Interviewer: What surface does this 64-residue minibinder cover on its target, the UreE urease accessory N-terminal domain-containing protein from Acidianus?

Here is the target: MKLIKKVGNEKELGTNNVTIVYADRQCFERLRCKIITEDGKEIIVNLRGISLNDGDIFETDEGKLVLIKRKPEEVIAFSLNDLSEAFKLGFELGNMHMRVMLRNNEVIIPTDMGKELLLEKLKEYKPYTKKEVFIPNLEPTVVMINF

And the starting binder: GEIVVAVIKINDDEYDPYIDVYVYVFDEDGNFLYARPFYLDRDLERDKLERILKYYKPNYIYIE

Predicted complex (target, then binder):
């Protein structure tokens, strides 16, 4: 079935009679992807001029309501225990043009370009891995010419 | 100069048509500097793929 119309977000609407599906972060970035529901059905996402955010509820071409959630992914995390070390880490990540999720006492980065490469480069900052919903809230300050 | 590697993953599915481009940049000694992922629509954003490759001018291109 295909998504056709955004009807709201779970923060604003009741979630009775919705099917919850989990989509990869790349789906939220491309807005064209295929999501497999828990019961094995296919949800076709092909959105033009329509945003897709975590918790959005869409009507499908079959008249059903689908609640789309971000899927947790493997991330690299760093504990923020010391101001000087946190600053040094931030400077390093900035030089690497990393997208970052700063949350609680953790700095979190994605692994999709290469987990082992990142772990080795940043090993002095004592990285650890975990599953997390990655929503960046710090972006590189250098604007590259986009394509 | 810098060594630039592009890794391109193309998905041939009609309902999930993507091109993922990973650009890796190393210094002349082979030390990793940074990487950039690009998540493109295979059918609608082919011109963006061309522009990414023209901008970074990778020394090596790998297609999966």
């Amino acid at each position: 079935m295909k998504l056709i119309k955004k009807v709201g977000n779970e923060k604003e609407l009741g979630t009775n009679n919705v099917t919850i599906v989990y989509a990869d972060r790349q789906c939220f970035e491309r807005l064209r992807c295929k999501i497999i529901t828990e019961d094995g059905k296919e949800i076709i996402v092909n959105l033009r001029g329509i945003s897709l955010n975590d918790g959005d509820i869409f009507e499908t071409d079959e008249g059903k309501l689908v609640l789309i959630k971000r899927k947790p992914e493997e991330v690299i995390a760093f504990s923020l225990n010391d101001l000087s070390e946190a600053f040094k880490l931030g400077f390093e990540l900035g030089n690497m043009h990393m997208r970052v999720m700063l949350r609680n006492n953790e700095v979190i980065i994605p692994t999709d370009m290469g987990k082992e490469l990142l772990l080795e480069k940043l090993k002095e900052y004592k990285p650890y891995t975990k599953k997390e919903v990655f929503i960046p809230n710090l972006e590189p300050t250098v604007v590259m010419i986009n394509f | 100069g810098e060594i630039v590697v592009a890794v391109i993953k193309i998905n041939d599915d009609e309902y999930d048509p993507y091109i993922d481009v990973y650009v890796y940049v190393f210094d002349e000694d082979g030390n990793f500097l940074y990487a950039r992922p690009f998540y493109l629509d295979r059918d609608l954003e082919r011109d963006k793929l061309e522009r990414i490759l023209k901008y970074y001018k990778p020394n090596y291109i790998y297609i999966e």

Designer: It spans three patches. Acidic binder residues meet the target's basic Arg30, Arg32 and Lys34. The binder's sheet and an adjoining loop cover the target's Met113 and Leu117, and its helix gathers around the target's Phe147. All structures and binding outcomes here are computed, not measured.

Interviewer: What's the verdict on E14D/K48R?

Designer: Favourable: predicted binding improves, making this variant the current lead. In the helix, Arg48 rests against the target's Phe147 as lysine does and adds a hydrogen bond to its backbone. Loop residue 14 only grazes the target's Arg32 either way. The new bond is a plausible cause, though neither swap is tested alone.

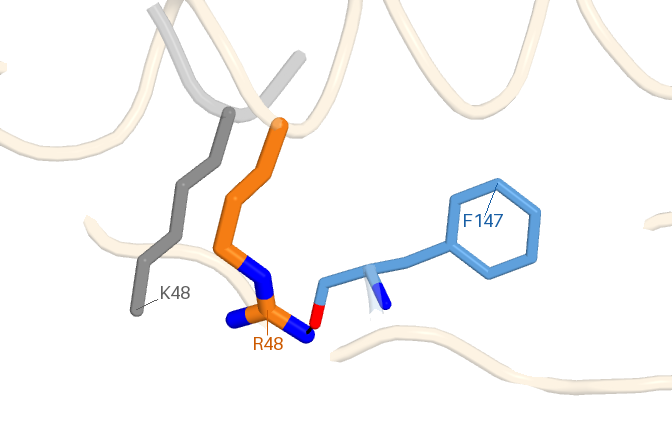
K48R beside the target's Phe147, with the old side chain gray, the new one orange and the target blue. The close-ups each come from a single predicted structure, whose polar contacts are dashed; some don't hold up in repeat predictions, and the text doesn't count them.

Interviewer: Is the D16T/R51Q variant a stronger or weaker binder than the current lead?

Designer: Weaker, by prediction. In the loop, Asp16 touches the target's Cys33 and Lys34, whereas threonine keeps only Cys33. Helix residue 51 still meets Phe147 as glutamine. Removing a negative charge beside a lysine may hurt, despite new hydrogen bonds nearby.

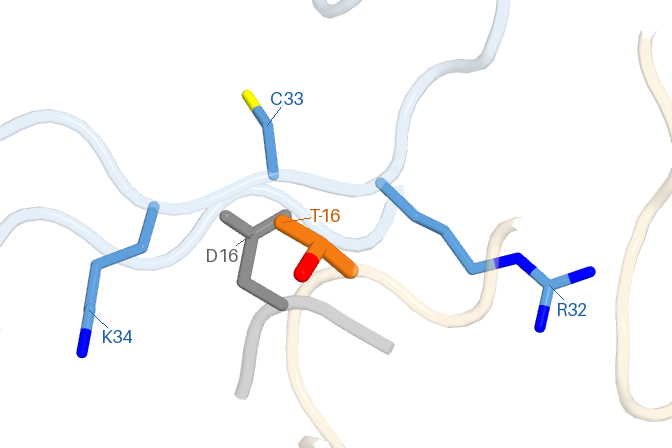
D16T with the target's Arg32, Cys33 and Lys34.

Interviewer: Is the binder worse than the current lead after Y22E/D43E?

Designer: Yes, it's predicted to bind far worse, with no reliable placement on the target. In the lead, Tyr22 on the second strand lies against the target's Met113, and loop residue Asp43 pairs with the target's Arg32. Glutamate probably suits a greasy methionine poorly, and the longer acid at 43 could strain that salt bridge.

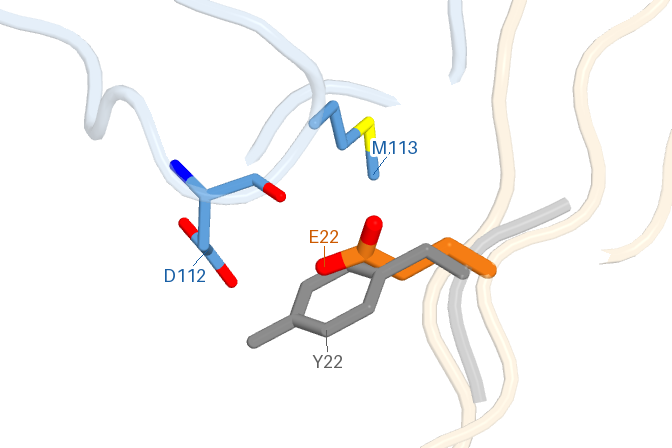
Y22E with the target's Asp112 and Met113.

Interviewer: True or false: Y15F/P17D weakens binding.

Designer: True, modelled binding becomes much weaker. Phe15 preserves the loop's contact with the target's Ile44, but Asp17 hardly reaches the target's Arg32, which proline sits against. Proline's rigidity may matter more here than an attractive charge.

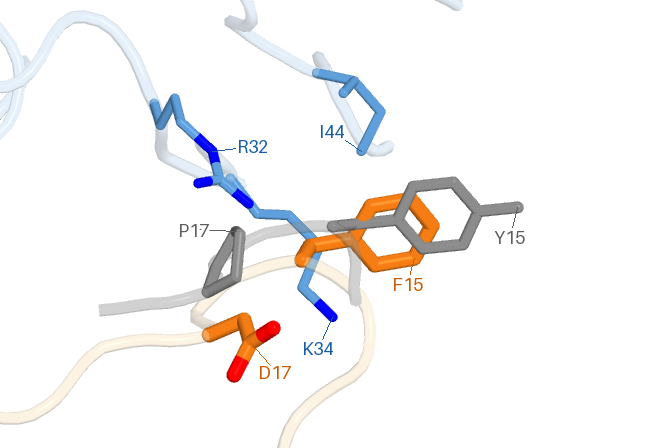
Y15F/P17D with the target's Arg32, Lys34 and Ile44.

Interviewer: Which better describes D16G/R36K: stronger than the current lead, or weaker?

Designer: Weaker, in the prediction, and the binder shifts position. Gly16 trades packing against the target's Cys33 and Lys34 for a backbone hydrogen bond to Arg32. On the third strand, residue 36 moves from the target's His97 to Met144. The binder's Pro17 also leaves Arg32, so glycine may be loosening the loop.

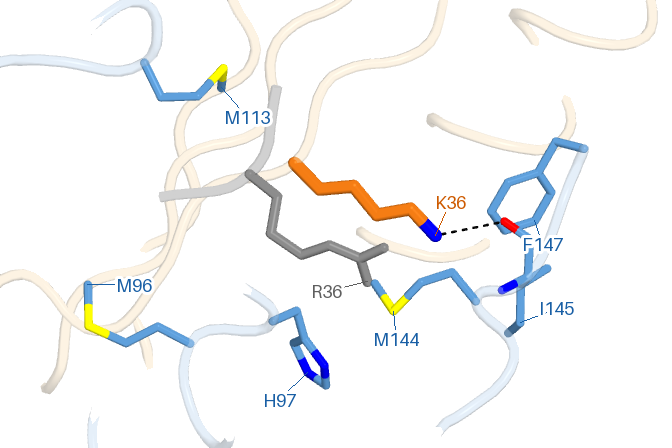
R36K among the target's Met96, His97, Met113 and Met144.

Interviewer: Does D16E/F32I render the binder less effective?

Designer: Yes, it's expected to be far less effective, and no dependable complex emerges. The lead's Phe32, in a loop, lies against the target's Leu117 and Lys121, its backbone hydrogen-bonded to that lysine. Isoleucine may not cover that surface as a flat ring does, and Glu16 may be too long beside the target's Cys33 and Lys34.

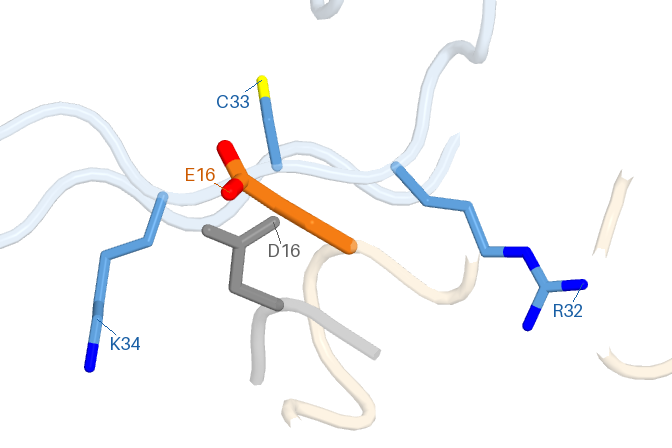
D16E near the target's Arg32, Cys33 and Lys34.

Interviewer: What's the verdict on D13P/F32Y/I52V?

Designer: Very unfavourable, with much weaker predicted binding and no trustworthy pose. Proline removes the charge that pairs loop residue Asp13 with the target's Lys34. Tyr32 adds a hydroxyl to the ring facing the target's Leu117, and Val52 shortens a helix side chain that touches Phe147. Any of these could contribute.

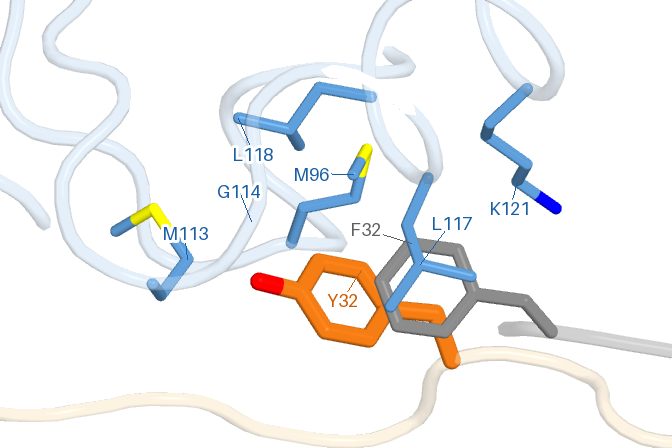
F32Y, laid onto the earlier design's pose, with the target's Met96, Leu117, Leu118 and Lys121.

Interviewer: Is R48D/Y55E stronger or weaker than the current lead?

Designer: Weaker, as modelled. Arg48 and Tyr55 both hold the target's Phe147 from the helix, and the tyrosine also reaches its Ile145. Neither acid keeps a steady contact, and the binder's Phe38 loses Phe147 too. Carboxylates seem poor partners for this hydrophobic patch.

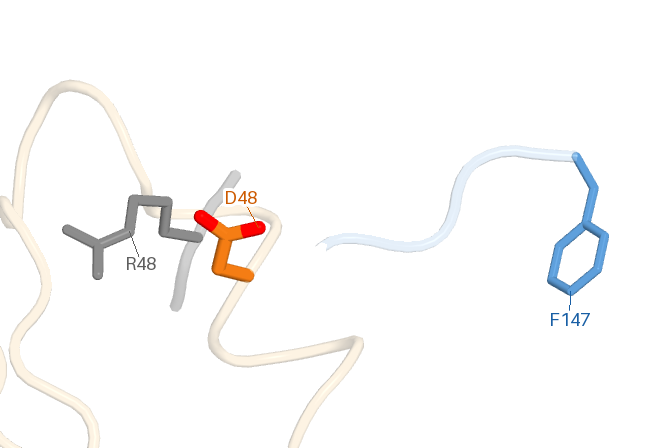
R48D beside the target's Phe147.

Interviewer: Does the binder fare worse than the current lead after D14P/E45D/Y55E?

Designer: Yes, computed binding is far worse, and its placement is uncertain. Y55E again removes the ring that meets the target's Ile145 and Phe147. The binder's Asp14 has little target contact and its Glu45, in the helix, nothing steady, so contacts don't explain the larger drop. Proline might distort the loop.

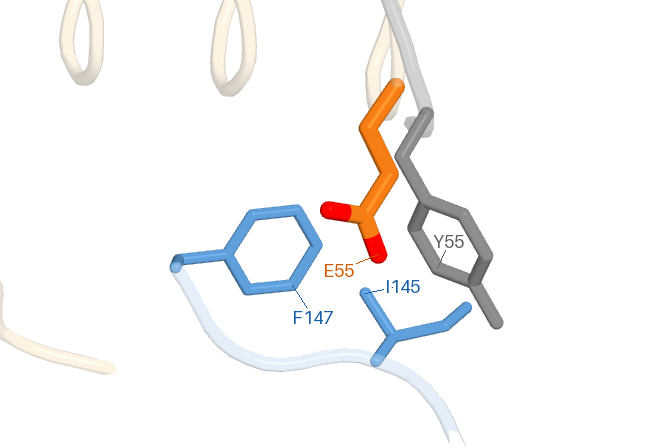
Y55E, laid onto the earlier design's pose, with the target's Ile145 and Phe147.

Interviewer: True or false: D14P/Y15F/L44D makes it a weaker binder.

Designer: True, far weaker by prediction, with no convincing bound arrangement. All three sit in loops. In the lead, Tyr15 touches the target's Ile44, Asp14 brushes its Arg32, and Leu44 brushes Arg32 and the target's own Arg48. Such light contacts explain little, though the recurrence of D14P makes loop shape a suspect.

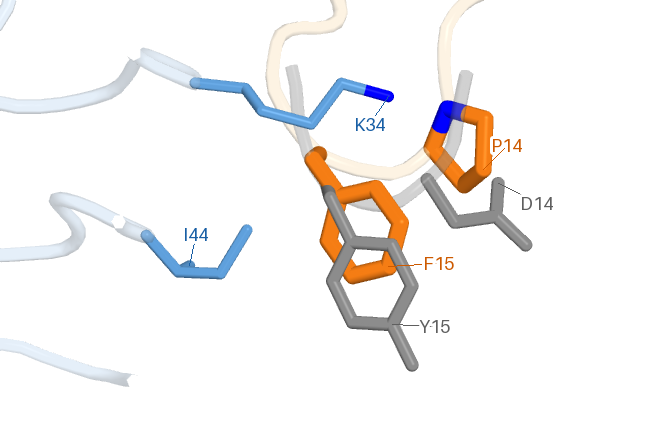
D14P/Y15F with the target's Lys34 and Ile44.

Interviewer: Which describes P17D/R48S: a stronger binder than the current lead, or a weaker one?

Designer: A much weaker one, in the model. Asp17 replaces proline's packing with a salt bridge and a backbone hydrogen bond to the target's Arg32, but the binder's Asp41 loses its own bridge to that arginine. Meanwhile, short Ser48 lets go of Phe147. A new salt bridge may merely displace an old one.

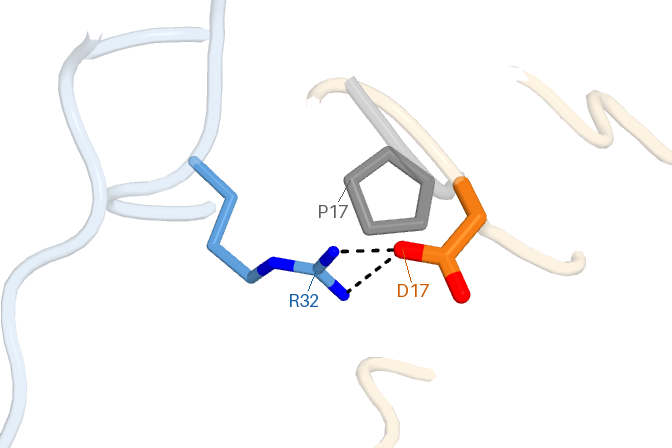
P17D beside the target's Arg32.

Interviewer: Does Y15D/Y34S/E45D make the binder less effective?

Designer: No, it's predicted to be more effective, and becomes the current lead. Asp15 still touches the target's Ile44, though near the like-charged Glu42. Ser34, on the third strand, keeps tyrosine's contact with the target's Met96, and residue 45 still has no steady partner. The binder's Tyr22 gains a hydrogen bond to Asp112 and its Phe32 reaches Met96, so the benefit may be indirect.

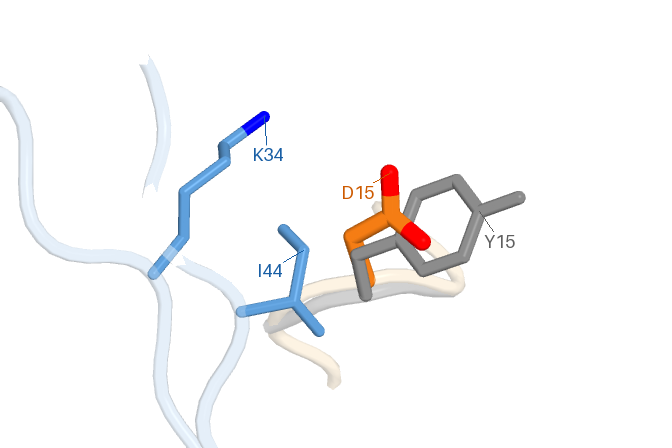
Y15D with the target's Lys34 and Ile44.

Interviewer: What's the verdict on P17R/A35Y?

Designer: Strongly unfavourable for predicted binding, with no credible pose. Pro17 rests on the target's Arg32 in the lead, so arginine there could be repelled. Ala35, on the third strand, fits against the target's Met113, where a tyrosine may lack room.

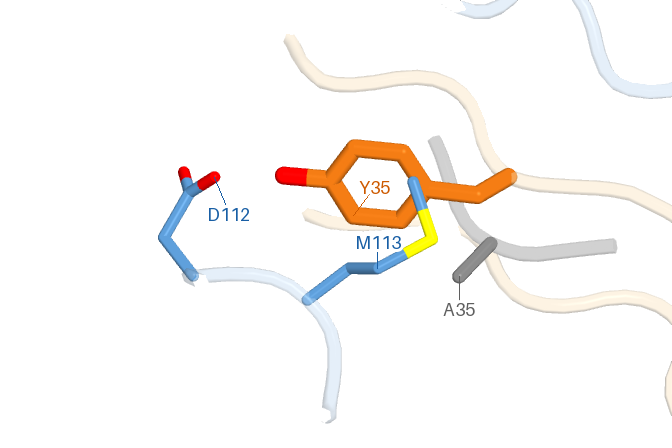
A35Y with the target's Asp112 and Met113.

Interviewer: Is R51V/I52Y a stronger or weaker binder than the current lead?

Designer: Much weaker, as computed. Both helix positions lose their contact with the target's Phe147, as does the binder's Phe38, and its Arg48 loses the hydrogen bond there. Shortening one side chain while enlarging its neighbour probably deforms the pocket around that ring.

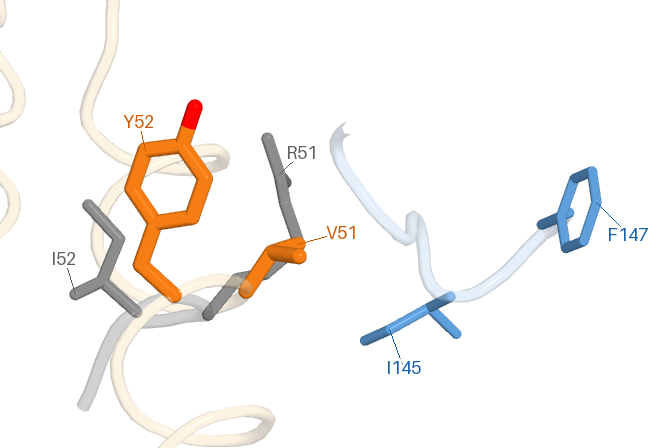
R51V/I52Y with the target's Ile145 and Phe147.

Interviewer: Is binding worse than the current lead's after P17D/Y24S/S34Y?

Designer: Yes, far worse in the prediction, which can't place the binder reliably. Tyr24, on the second strand, covers the target's Met113 and Leu117 and hydrogen-bonds to the Met113 backbone. Serine is probably too short for either job. The variant also gives up Pro17 against Arg32 and restores the starting tyrosine beside Met96.

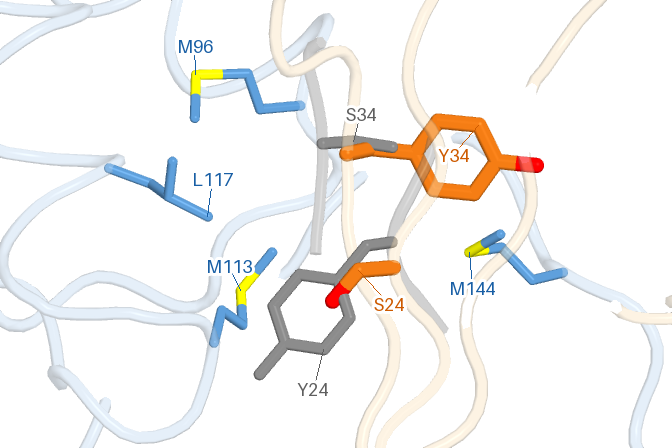
Y24S/S34Y with the target's Met96, Met113, Leu117 and Met144.

Interviewer: True or false: I10V/N11S weakens binding.

Designer: False, predicted binding strengthens, and this becomes the current lead. Residue 10, on the first strand, and loop residue 11 have no steady target contact before or after. Elsewhere, the binder's Asp16 gains a hydrogen bond to the backbone of the target's Lys34, and its Asp41 and Leu44 meet the target's Leu31, though Phe32 leaves Met96. The swaps may help the loops settle.

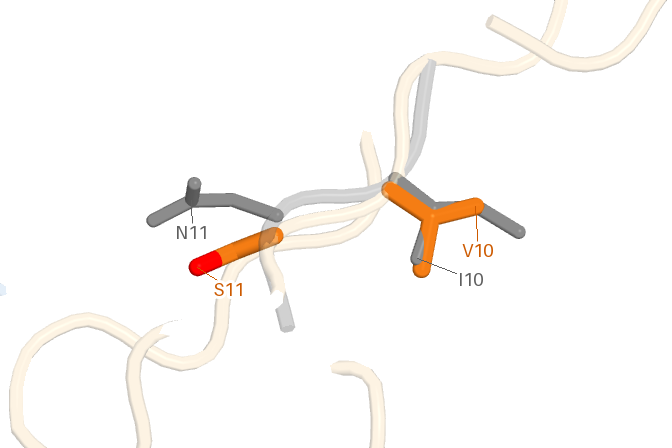
I10V/N11S, with no target residue close enough to be drawn.

Interviewer: Which better describes F38Y/R48F: stronger than the current lead, or weaker?

Designer: Far weaker, as modelled. Both positions leave the target's Phe147: Tyr38, on the third strand, merely skims its Ile145, and Phe48 settles against that isoleucine. The binder's Ile52 loses Phe147 as well. A phenyl ring cannot supply arginine's hydrogen bond, and the added hydroxyl may crowd the pocket.

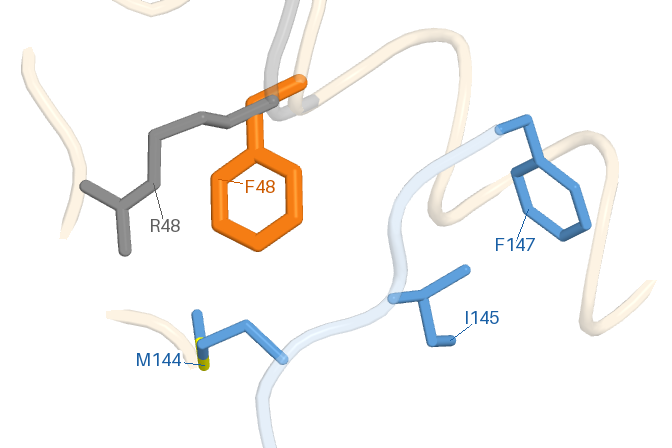
R48F with the target's Met144, Ile145 and Phe147.

Interviewer: Does Y18F/R51I render the binder less effective?

Designer: Yes, much less effective by prediction. Phe18, on the second strand, keeps the target's Arg30 and adds Arg32, but Ile51 scarcely reaches Phe147. The binder shifts, gaining contacts at the target's His97 and Lys121 while its Asp15 and Asp16 leave Ile44 and Cys33. Arginine's long reach at 51 may matter.

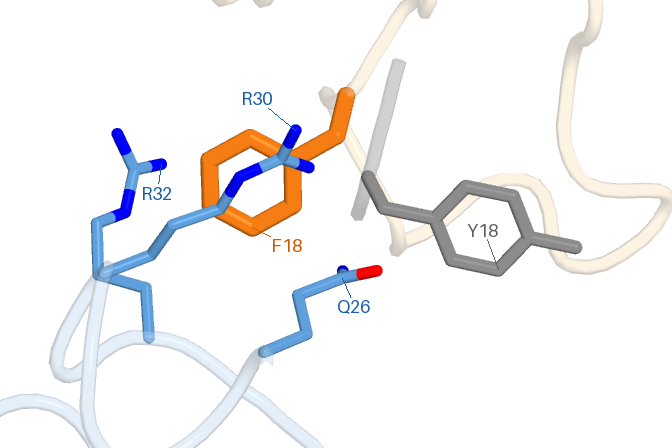
Y18F with the target's Gln26, Arg30 and Arg32.

Interviewer: Which design comes out best overall?

Designer: The one carrying I10V/N11S/E14D/Y15D/Y34S/E45D/K48R. It's predicted to bind far better than the start, with a confidently modelled interface.

Its sequence is: GEIVVAVIKVSDDDDDPYIDVYVYVFDEDGNFLSARPFYLDRDLDRDRLERILKYYKPNYIYIE

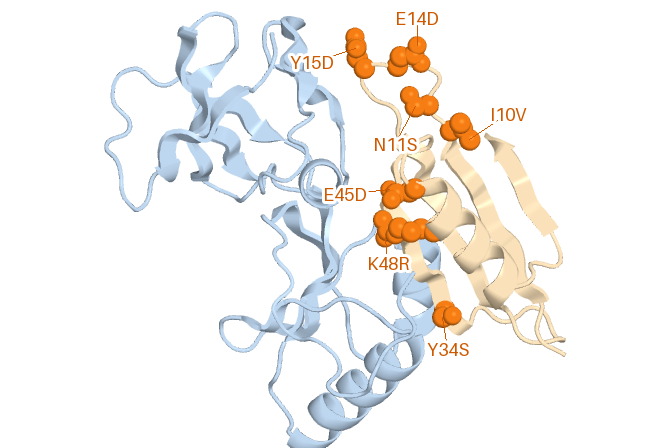
The whole final complex, with the target pale blue, the binder pale orange and the side chains that differ from the start as orange spheres.

Interviewer: So what does this target want from a binder?

Designer: The predictions favour a fitted pocket for the target's Phe147, built from the binder's Phe38, Arg48, Arg51, Ile52, Tyr55 and Tyr56, with Arg48 also bonding to the target's backbone. Over the target's Met113 and Leu117, they favour binder aromatics at 22, 24 and 32, the two tyrosines adding hydrogen bonds, beside compact Ala35 and Pro37. The basic patch takes acids: the binder's Asp13 pairs with Lys34, Asp20 with Arg30, and Asp41 and Asp43 with Arg32, while Asp16 and Pro17 fit alongside.

Because the swaps come in groups, individual blame remains an inference. Still, the predictions argue against stripping those aromatics, reshaping the pocket or lining it with acids, replacing Asp16 or Pro17, and putting proline at 13 or 14. They favour keeping those contacts intact while adjusting the binder's edges, including positions that make no steady contact with the target.